Client: The target is an acylphosphatase-like domain-containing protein from Parabasalia, possibly just one domain of it.

Target sequence: MSATAYFTFHGHVQYAMFRQTIMRGAIKRGIEAGATNCTDDKNKVIATFRGDRAKIDDLVKTIGSGEVLNSWKAQVTSYEENKEGKAIEEHEVTNQNVDTIKWPGEVEIYIC

Starting nanobody sequence: DVQLQESGGGLVQAGGSLRLSCAASGSVSSFWGMGWWRQAPGKEREFVARIDDDGDIKLADSVKGRFTISIDSAENTLALQMNRLKPEDTAVYYCFAPGRRMYWGQGTQVTVSS

In silico complex, binder last:
Amino acid sequence: MSATAYFTFHGHVQYAMFRQTIMRGAIKRGIEAGATNCTDDKNKVIATFRGDRAKIDDLVKTIGSGEVLNSWKAQVTSYEENKEGKAIEEHEVTNQNVDTIKWPGEVEIYIC
Amino acid sequence: DVQLQESGGGLVQAGGSLRLSCAASGSVSSFWGMGWWRQAPGKEREFVARIDDDGDIKLADSVKGRFTISIDSAENTLALQMNRLKPEDTAVYYCFAPGRRMYWGQGTQVTVSS
């Protein structure tokens, strides 16, 4: 069953390759995703997921586990599901553009 | 709705032991696991231990061999047995339960004196 879900992630999530890490996790699971750095809080990223609800939950469980996710030390300390959010196409980073964005460096993803 | 209530904190001398408890109530079937984070004054929150809904256990390297995490599913009570405590373990310890959102307890103070 396909669902659309909106999440807010808090932690060391901006300037830590977190949005790229989310996209790799989404691609791995066959779900669509978009993520945007919040300008009002440098520790906050909003995301939208679309696809199989169980795969969305598995991704959120994984990236929200509290473990360090990548070599840039991205780490989620809290998160919540929101009732509303941006359409995937409105996000800064998506499945469709993650490979064309000029990232500031390479990342080793430990868990996604 | 969900409530998490910690207990068992206190003052203990270095080398001593404490057992923390966290009682969970409400929609506990929605949890993907339960665990503990801690926060020392002036520092960021630090992961301590987690037990997942499939029984998998993770401990921070700094507490391996000293802390043990367990859950009593009949009582919906999480426990953290803390042995050979050090002054560096001084912190507020927060119970947490991940799901589609994270639930947090109010915290219990652990103070380890030399």

Consultant: Every structure and verdict on binding here is computed, and none has been tested by experiment.

Client: Numbering each chain sequentially, the first round is R100S, in the nanobody's CDR3. What does it replace?

Consultant: Arg100 forms a salt bridge with the target's Asp57, packs against Asp57 and the like-charged Arg53, and makes a backbone hydrogen bond to Glu81. With serine, predicted affinity falls sharply, and no reliable binding mode emerges. Serine probably lacks both the reach and the charge to engage Asp57.

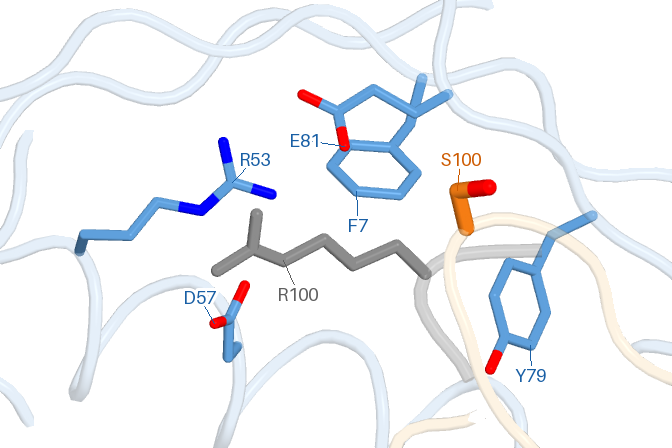
R100S beside target Arg53, Asp57 and Glu81, with the old side chain gray, the new one orange and target residues blue. Here and below, any dashes link polar atoms that lie close in one sampled model; the discussion ignores those that don't recur across predictions.

Client: What about W32M, in CDR1?

Consultant: Trp32 lies against Asp57, Val60 and Lys61 on a target helix. Methionine ranks far lower, and the complex cannot be modelled with confidence. A thin, flexible chain likely cannot cover that surface as a broad ring does.

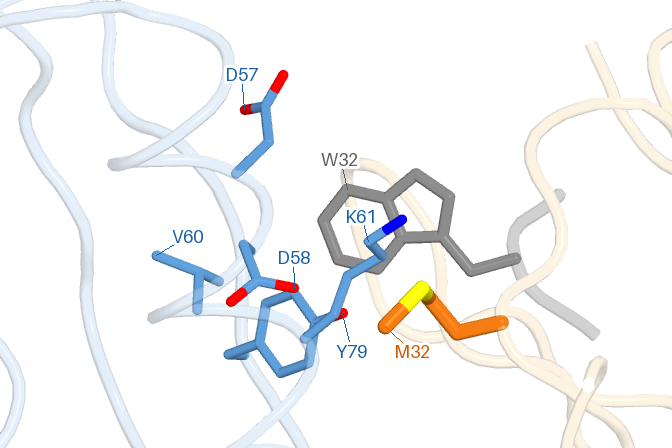
W32M with target Asp57, Val60, Lys61 and Tyr79.

Client: Next comes R100L.

Consultant: This also replaces the arginine paired with the target's Asp57. The predicted effect is strongly negative, leaving the nanobody's placement uncertain. Leucine offers hydrophobic bulk, which seems a poor match for a charged patch.

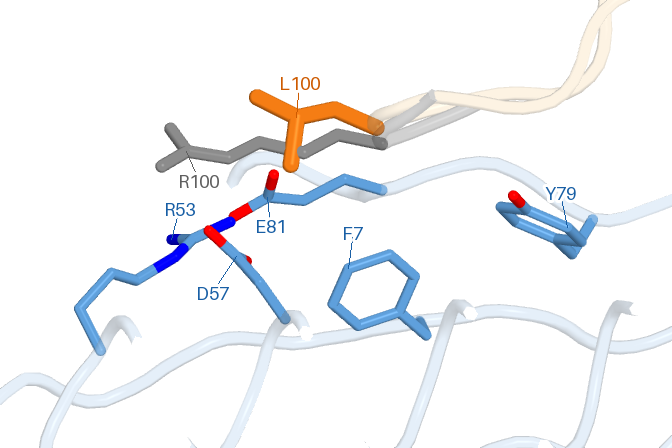
R100L with target Arg53, Asp57 and Glu81.

Client: How does F31L fare?

Consultant: Phe31, in CDR1, has no lasting contact with the target. The swap outperforms the starting design in silico, so this becomes the template, the best design so far, on which further swaps are made. Leucine has no lasting contact either, so the interface does not explain the gain.

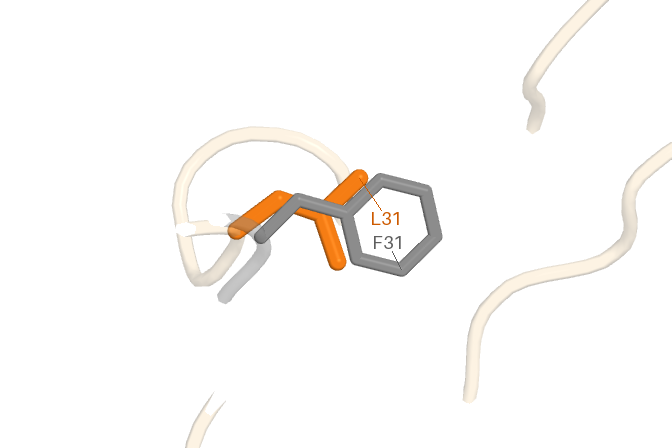
F31L, with no target residue near enough to draw.

Client: And P98T, in CDR3?

Consultant: Pro98 only grazes Tyr79, on a target strand. Predicted affinity rises, and Thr98 joins Leu31 in the template. Threonine packs against Tyr79, perhaps because removing proline's ring lets the loop settle closer.

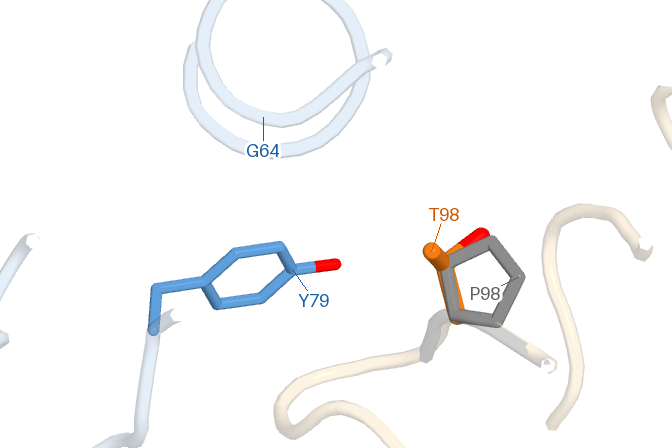
P98T with target Gly64 and Tyr79.

Client: What happens with W32R?

Consultant: It removes the tryptophan covering the target's Asp57, Val60 and Lys61. The variant underperforms badly in silico and has no dependable docked structure. Arginine could in principle pair with Asp57, but it probably covers Val60 poorly and brings positive charge close to Lys61.

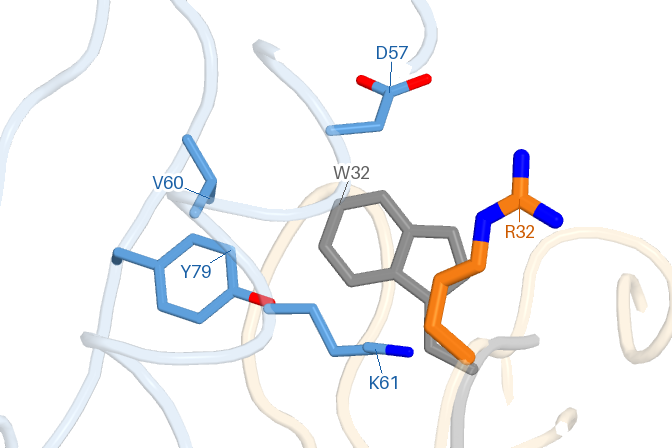
W32R with target Asp57, Val60 and Lys61.

Client: The next round is R100Y.

Consultant: Arg100 sits against the target's Arg53 and Asp57. Tyrosine there ranks far below the template, with no trustworthy arrangement of the two chains. Its hydroxyl can donate a hydrogen bond, but that apparently cannot stand in for the salt bridge.

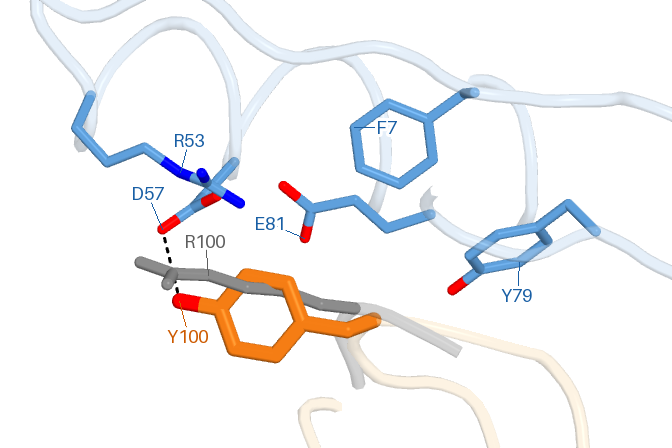
R100Y with target Phe7, Arg53 and Asp57.

Client: What does D52S do, in CDR2?

Consultant: Asp52 rests against the target's Lys61. Predicted affinity is essentially unchanged, and the template keeps aspartate. Serine makes no persistent contact, suggesting that this one contributes little, perhaps because the nanobody's Asp53 also engages Lys61.

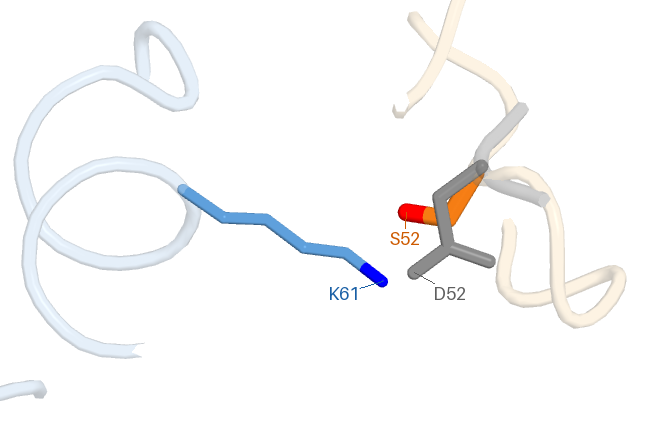
D52S with target Lys61.

Client: And R100W?

Consultant: Tryptophan takes the place of the arginine that bridges to the target's Asp57. The predicted effect is heavily negative, and the binding mode is unresolved. Size and a flat surface seem insufficient here without a suitably placed charge.

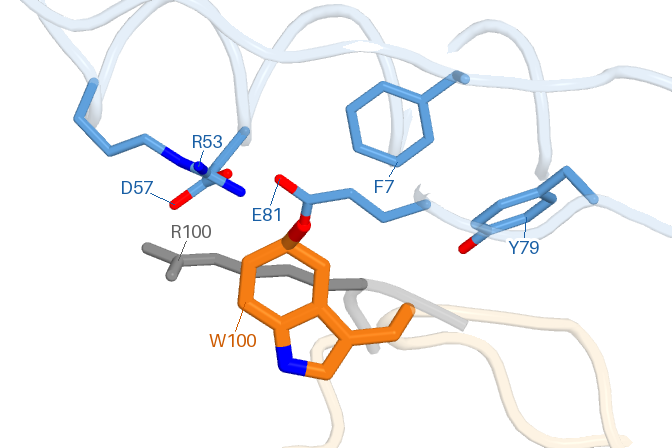
R100W with target Arg53, Asp57 and Tyr79.

Client: What about R100K?

Consultant: Lysine keeps the positive charge with which Arg100 meets the target's Asp57, beside Arg53. Predicted affinity falls steeply. Lys100 stays near Arg53 but loses the salt bridge, the packing and the backbone bond to Glu81. Added packing by the nanobody's Trp37 on Gly66 and Gln75, and Met102 on Thr77, does not compensate. The site probably needs arginine's longer reach and flat guanidinium group as well as its charge.

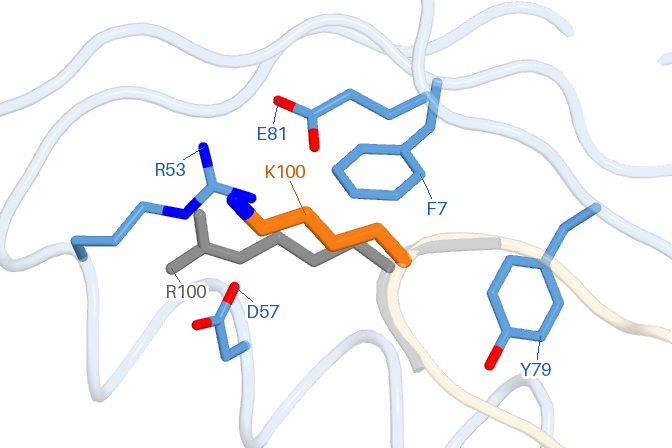
R100K with target Arg53, Asp57 and Glu81.

Client: Next is G99D, in CDR3.

Consultant: Gly99 hydrogen-bonds to the target's Tyr79 through its backbone. The variant ranks about level with the template and is not carried forward. Asp99 keeps that bond, while the nanobody's Trp37 gains packing on Gly66 and Arg100 on Phe7. A backbone contact plausibly leaves some freedom in the choice of side chain.

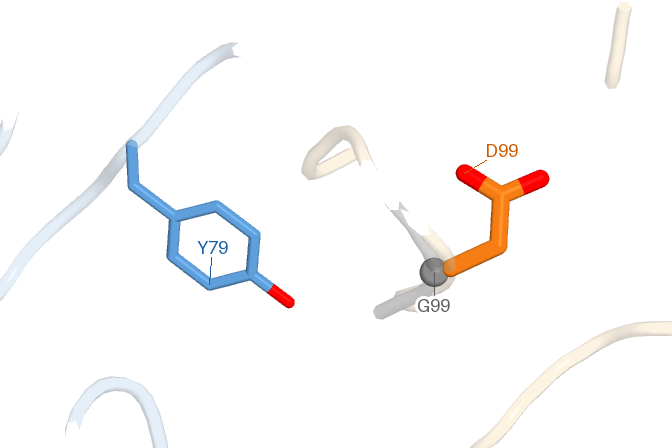
G99D with target Tyr79.

Client: How does W32M do now that the template carries Leu31 and Thr98?

Consultant: Trp32 still packs on the target's Asp57, Val60 and Lys61. Methionine again underperforms by a wide margin in silico, without a convincing complex. The gains at positions 31 and 98 evidently do not make the ring dispensable.

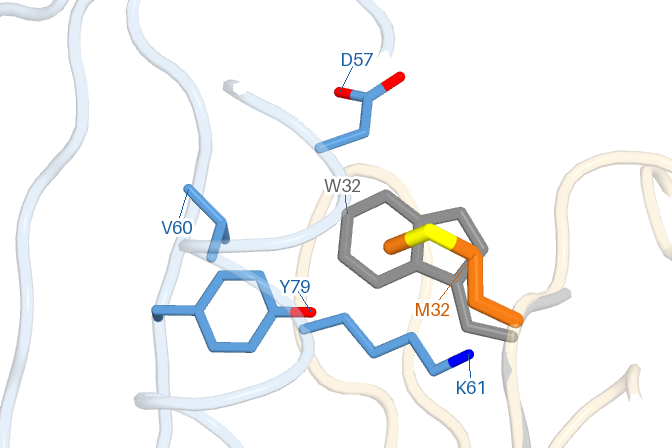
W32M with target Val60, Lys61 and Tyr79.

Client: And W32Y?

Consultant: This puts a smaller aromatic ring where tryptophan spans the target's Asp57, Val60 and Lys61. It ranks much lower. Tyr32 packs on Asp57 and Lys61 and adds a hydrogen bond to Asp57, and the nanobody's Met102 picks up Thr77, but the Val60 contact is gone. That hydrophobic contact likely matters more than the new polar one.

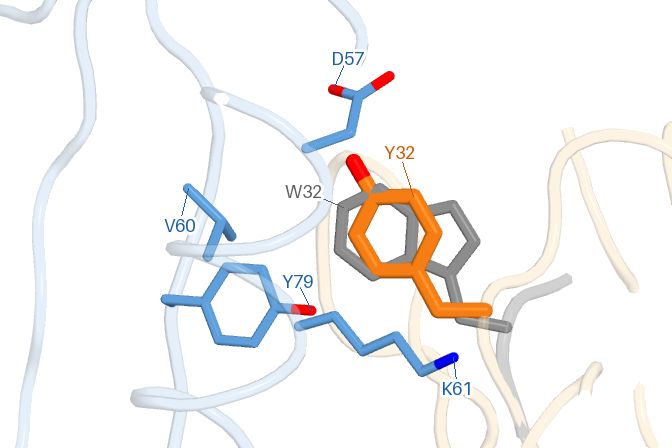
W32Y with target Asp57, Val60 and Lys61.

Client: The next round combines R50Y, F96R, G99A and R101K.

Consultant: Arg50, in CDR2, packs on the target's Ser65, hydrogen-bonds to its backbone and forms a salt bridge with Glu67. In CDR3, Phe96 has no stable contact, Gly99 bonds to Tyr79, and Arg101 brushes Tyr79 and Glu80. The combined predicted effect is positive, and all four swaps enter the template.

Arg96 now hydrogen-bonds to the backbone of the target's Gly64, Ser65, Val76 and Thr77. Tyr50 retains only the packing on Ser65, Ala99 keeps its backbone bond, and Lys101 just skims Tyr79. The nanobody's Trp37 gains packing on Gly66 and Gln75, and Trp104 on Thr77, while the backbone bonds from Arg100 to Glu81 and Met102 to Tyr79 disappear. The new hydrogen bonds may help, but this round cannot assign credit to any one swap.

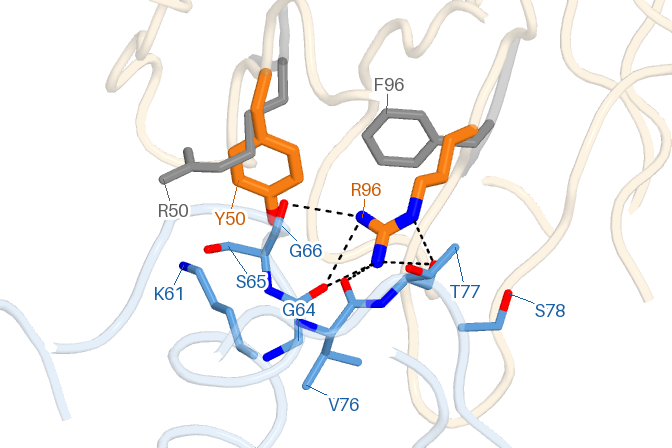
F96R and R50Y with target Gly64, Ser65, Val76 and Thr77.

Client: What about D54E, in CDR2?

Consultant: Asp54 forms a salt bridge with the target's Lys61. The predicted effect is neutral, so the template stays as it is. The longer glutamate hardly reaches Lys61, suggesting that this bridge is expendable with other acidic residues nearby.

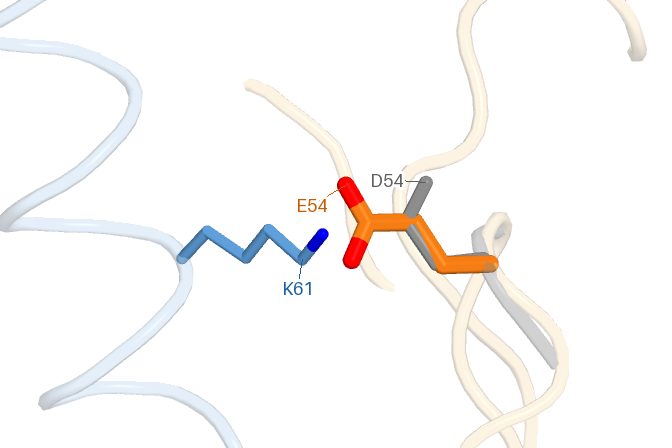
D54E with target Lys61.

Client: Then D52I, K58R, R96G and R100Q together?

Consultant: In this template, Asp52 packs and forms a salt bridge with the target's Lys61, and Lys58, also in CDR2, rests on Glu67. Arg96 bonds to the target backbone, and Arg100 pairs with Asp57. Predicted affinity falls drastically, and no credible complex is found. Losing Arg100 could be enough, given the earlier rounds, but the four swaps cannot be separated.

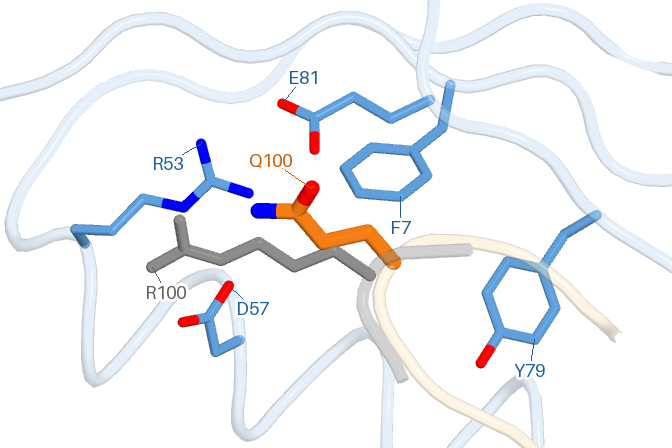
R100Q with target Arg53, Asp57 and Glu81, the variant overlaid on the earlier design's pose.

Client: What does Y50H do?

Consultant: Tyr50 packs against the target's Ser65. Histidine outperforms it in silico and is adopted into the template. His50 hydrogen-bonds to the Ser65 backbone, as the original arginine did, although the nanobody's Asp52 loses its salt bridge with Lys61. The compact ring probably places a donor where tyrosine cannot.

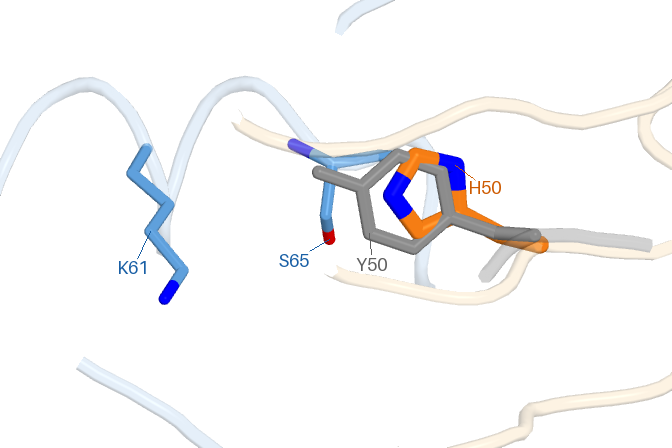
Y50H with target Lys61 and Ser65.

Client: And R96F on its own?

Consultant: Arg96 bonds to the backbone of the target's Gly64, Ser65, Val76 and Thr77. The predicted effect is strongly negative. Phenylalanine makes only glancing contact with Ser65, and the nanobody's Trp104 loses its packing on Thr77. This swap isolates the value of Arg96 in the template, which likely comes from donating hydrogen bonds to backbone carbonyls, something phenylalanine cannot do.

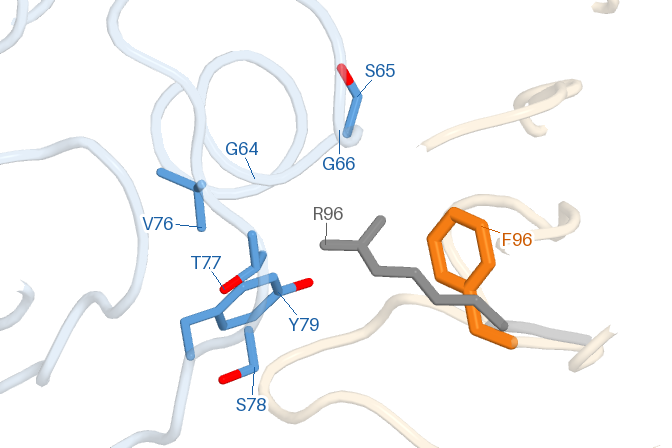
R96F with target Gly64, Ser65, Val76 and Thr77.

Client: What about H50R, R96F, T98P and K101R together?

Consultant: These restore starting residues. Beforehand, His50 bonds to the target's Ser65, Arg96 bonds to the backbone around Gly64 and Val76, Thr98 packs on Tyr79, and Lys101 lightly touches it. The combination ranks far lower and is dropped.

Arg50 keeps the Ser65 bond and regains the Glu67 salt bridge, and Arg101 packs on Glu80, but Phe96 has no lasting contact and Pro98 merely grazes Tyr79. The nanobody's Trp32 gains Tyr79 and Met102 gains Thr77, while Asp54 loses its bridge to Lys61 and Trp104 its packing on Thr77. The earlier single swaps suggest that positions 96 and 98 account for much of the loss.

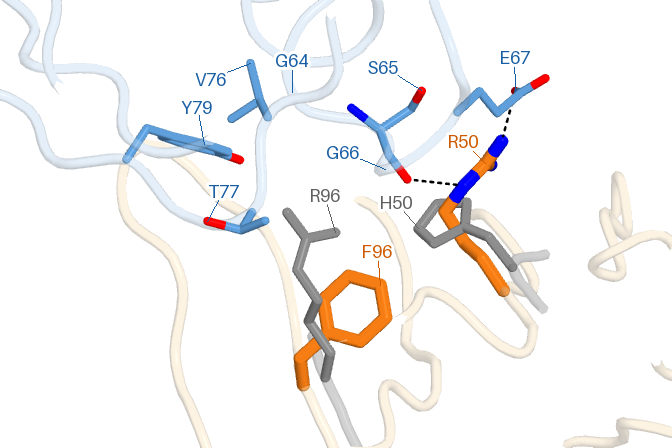
R96F and H50R with target Gly64, Ser65, Glu67 and Thr77.

Client: Which design is best overall?

Consultant: The template from the Y50H round, which differs from the start by F31L, R50H, F96R, P98T, G99A and R101K. It ranks far higher than the starting design, and its predicted interface is confident.

Final nanobody sequence: DVQLQESGGGLVQAGGSLRLSCAASGSVSSLWGMGWWRQAPGKEREFVAHIDDDGDIKLADSVKGRFTISIDSAENTLALQMNRLKPEDTAVYYCRATARKMYWGQGTQVTVSS

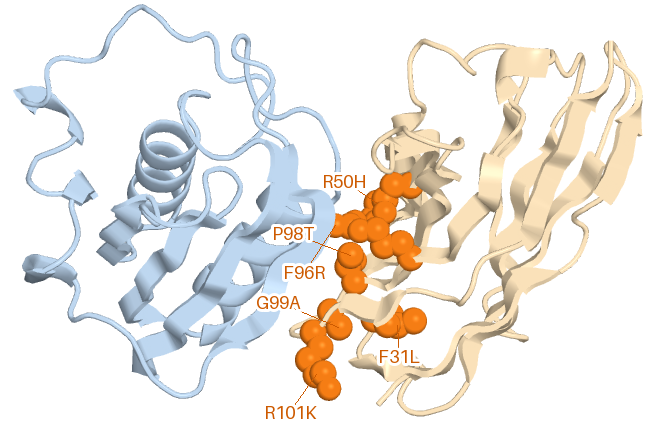
The whole final complex, with the target pale blue, the nanobody pale orange and the side chains changed from the start as orange spheres.

Client: So what does this target want from a binder?

Consultant: The predictions favor three anchors on the nanobody. Trp32 supplies a broad ring over the target's Asp57, Val60 and Lys61. Arg100 supplies a long, positively charged side chain for Asp57. Arg96 supplies hydrogen-bond donors for the backbone at Gly64, Ser65, Val76 and Thr77.

Around these, they favor histidine over tyrosine at position 50, where it bonds to the target's Ser65, and threonine over proline at 98, against Tyr79. Leu31 also helps, for no visible reason. The nanobody's Trp37, Phe47, Met102 and Trp104 pack along the target's Gly66 and nearby strand, and Asp53 pairs with Lys61, though none is tested by a swap. Positions 52, 54 and 99 tolerate the single swaps tried.

The predictions argue against phenylalanine at 96 and against replacing Trp32 or Arg100, even with relatives as close as tyrosine and lysine.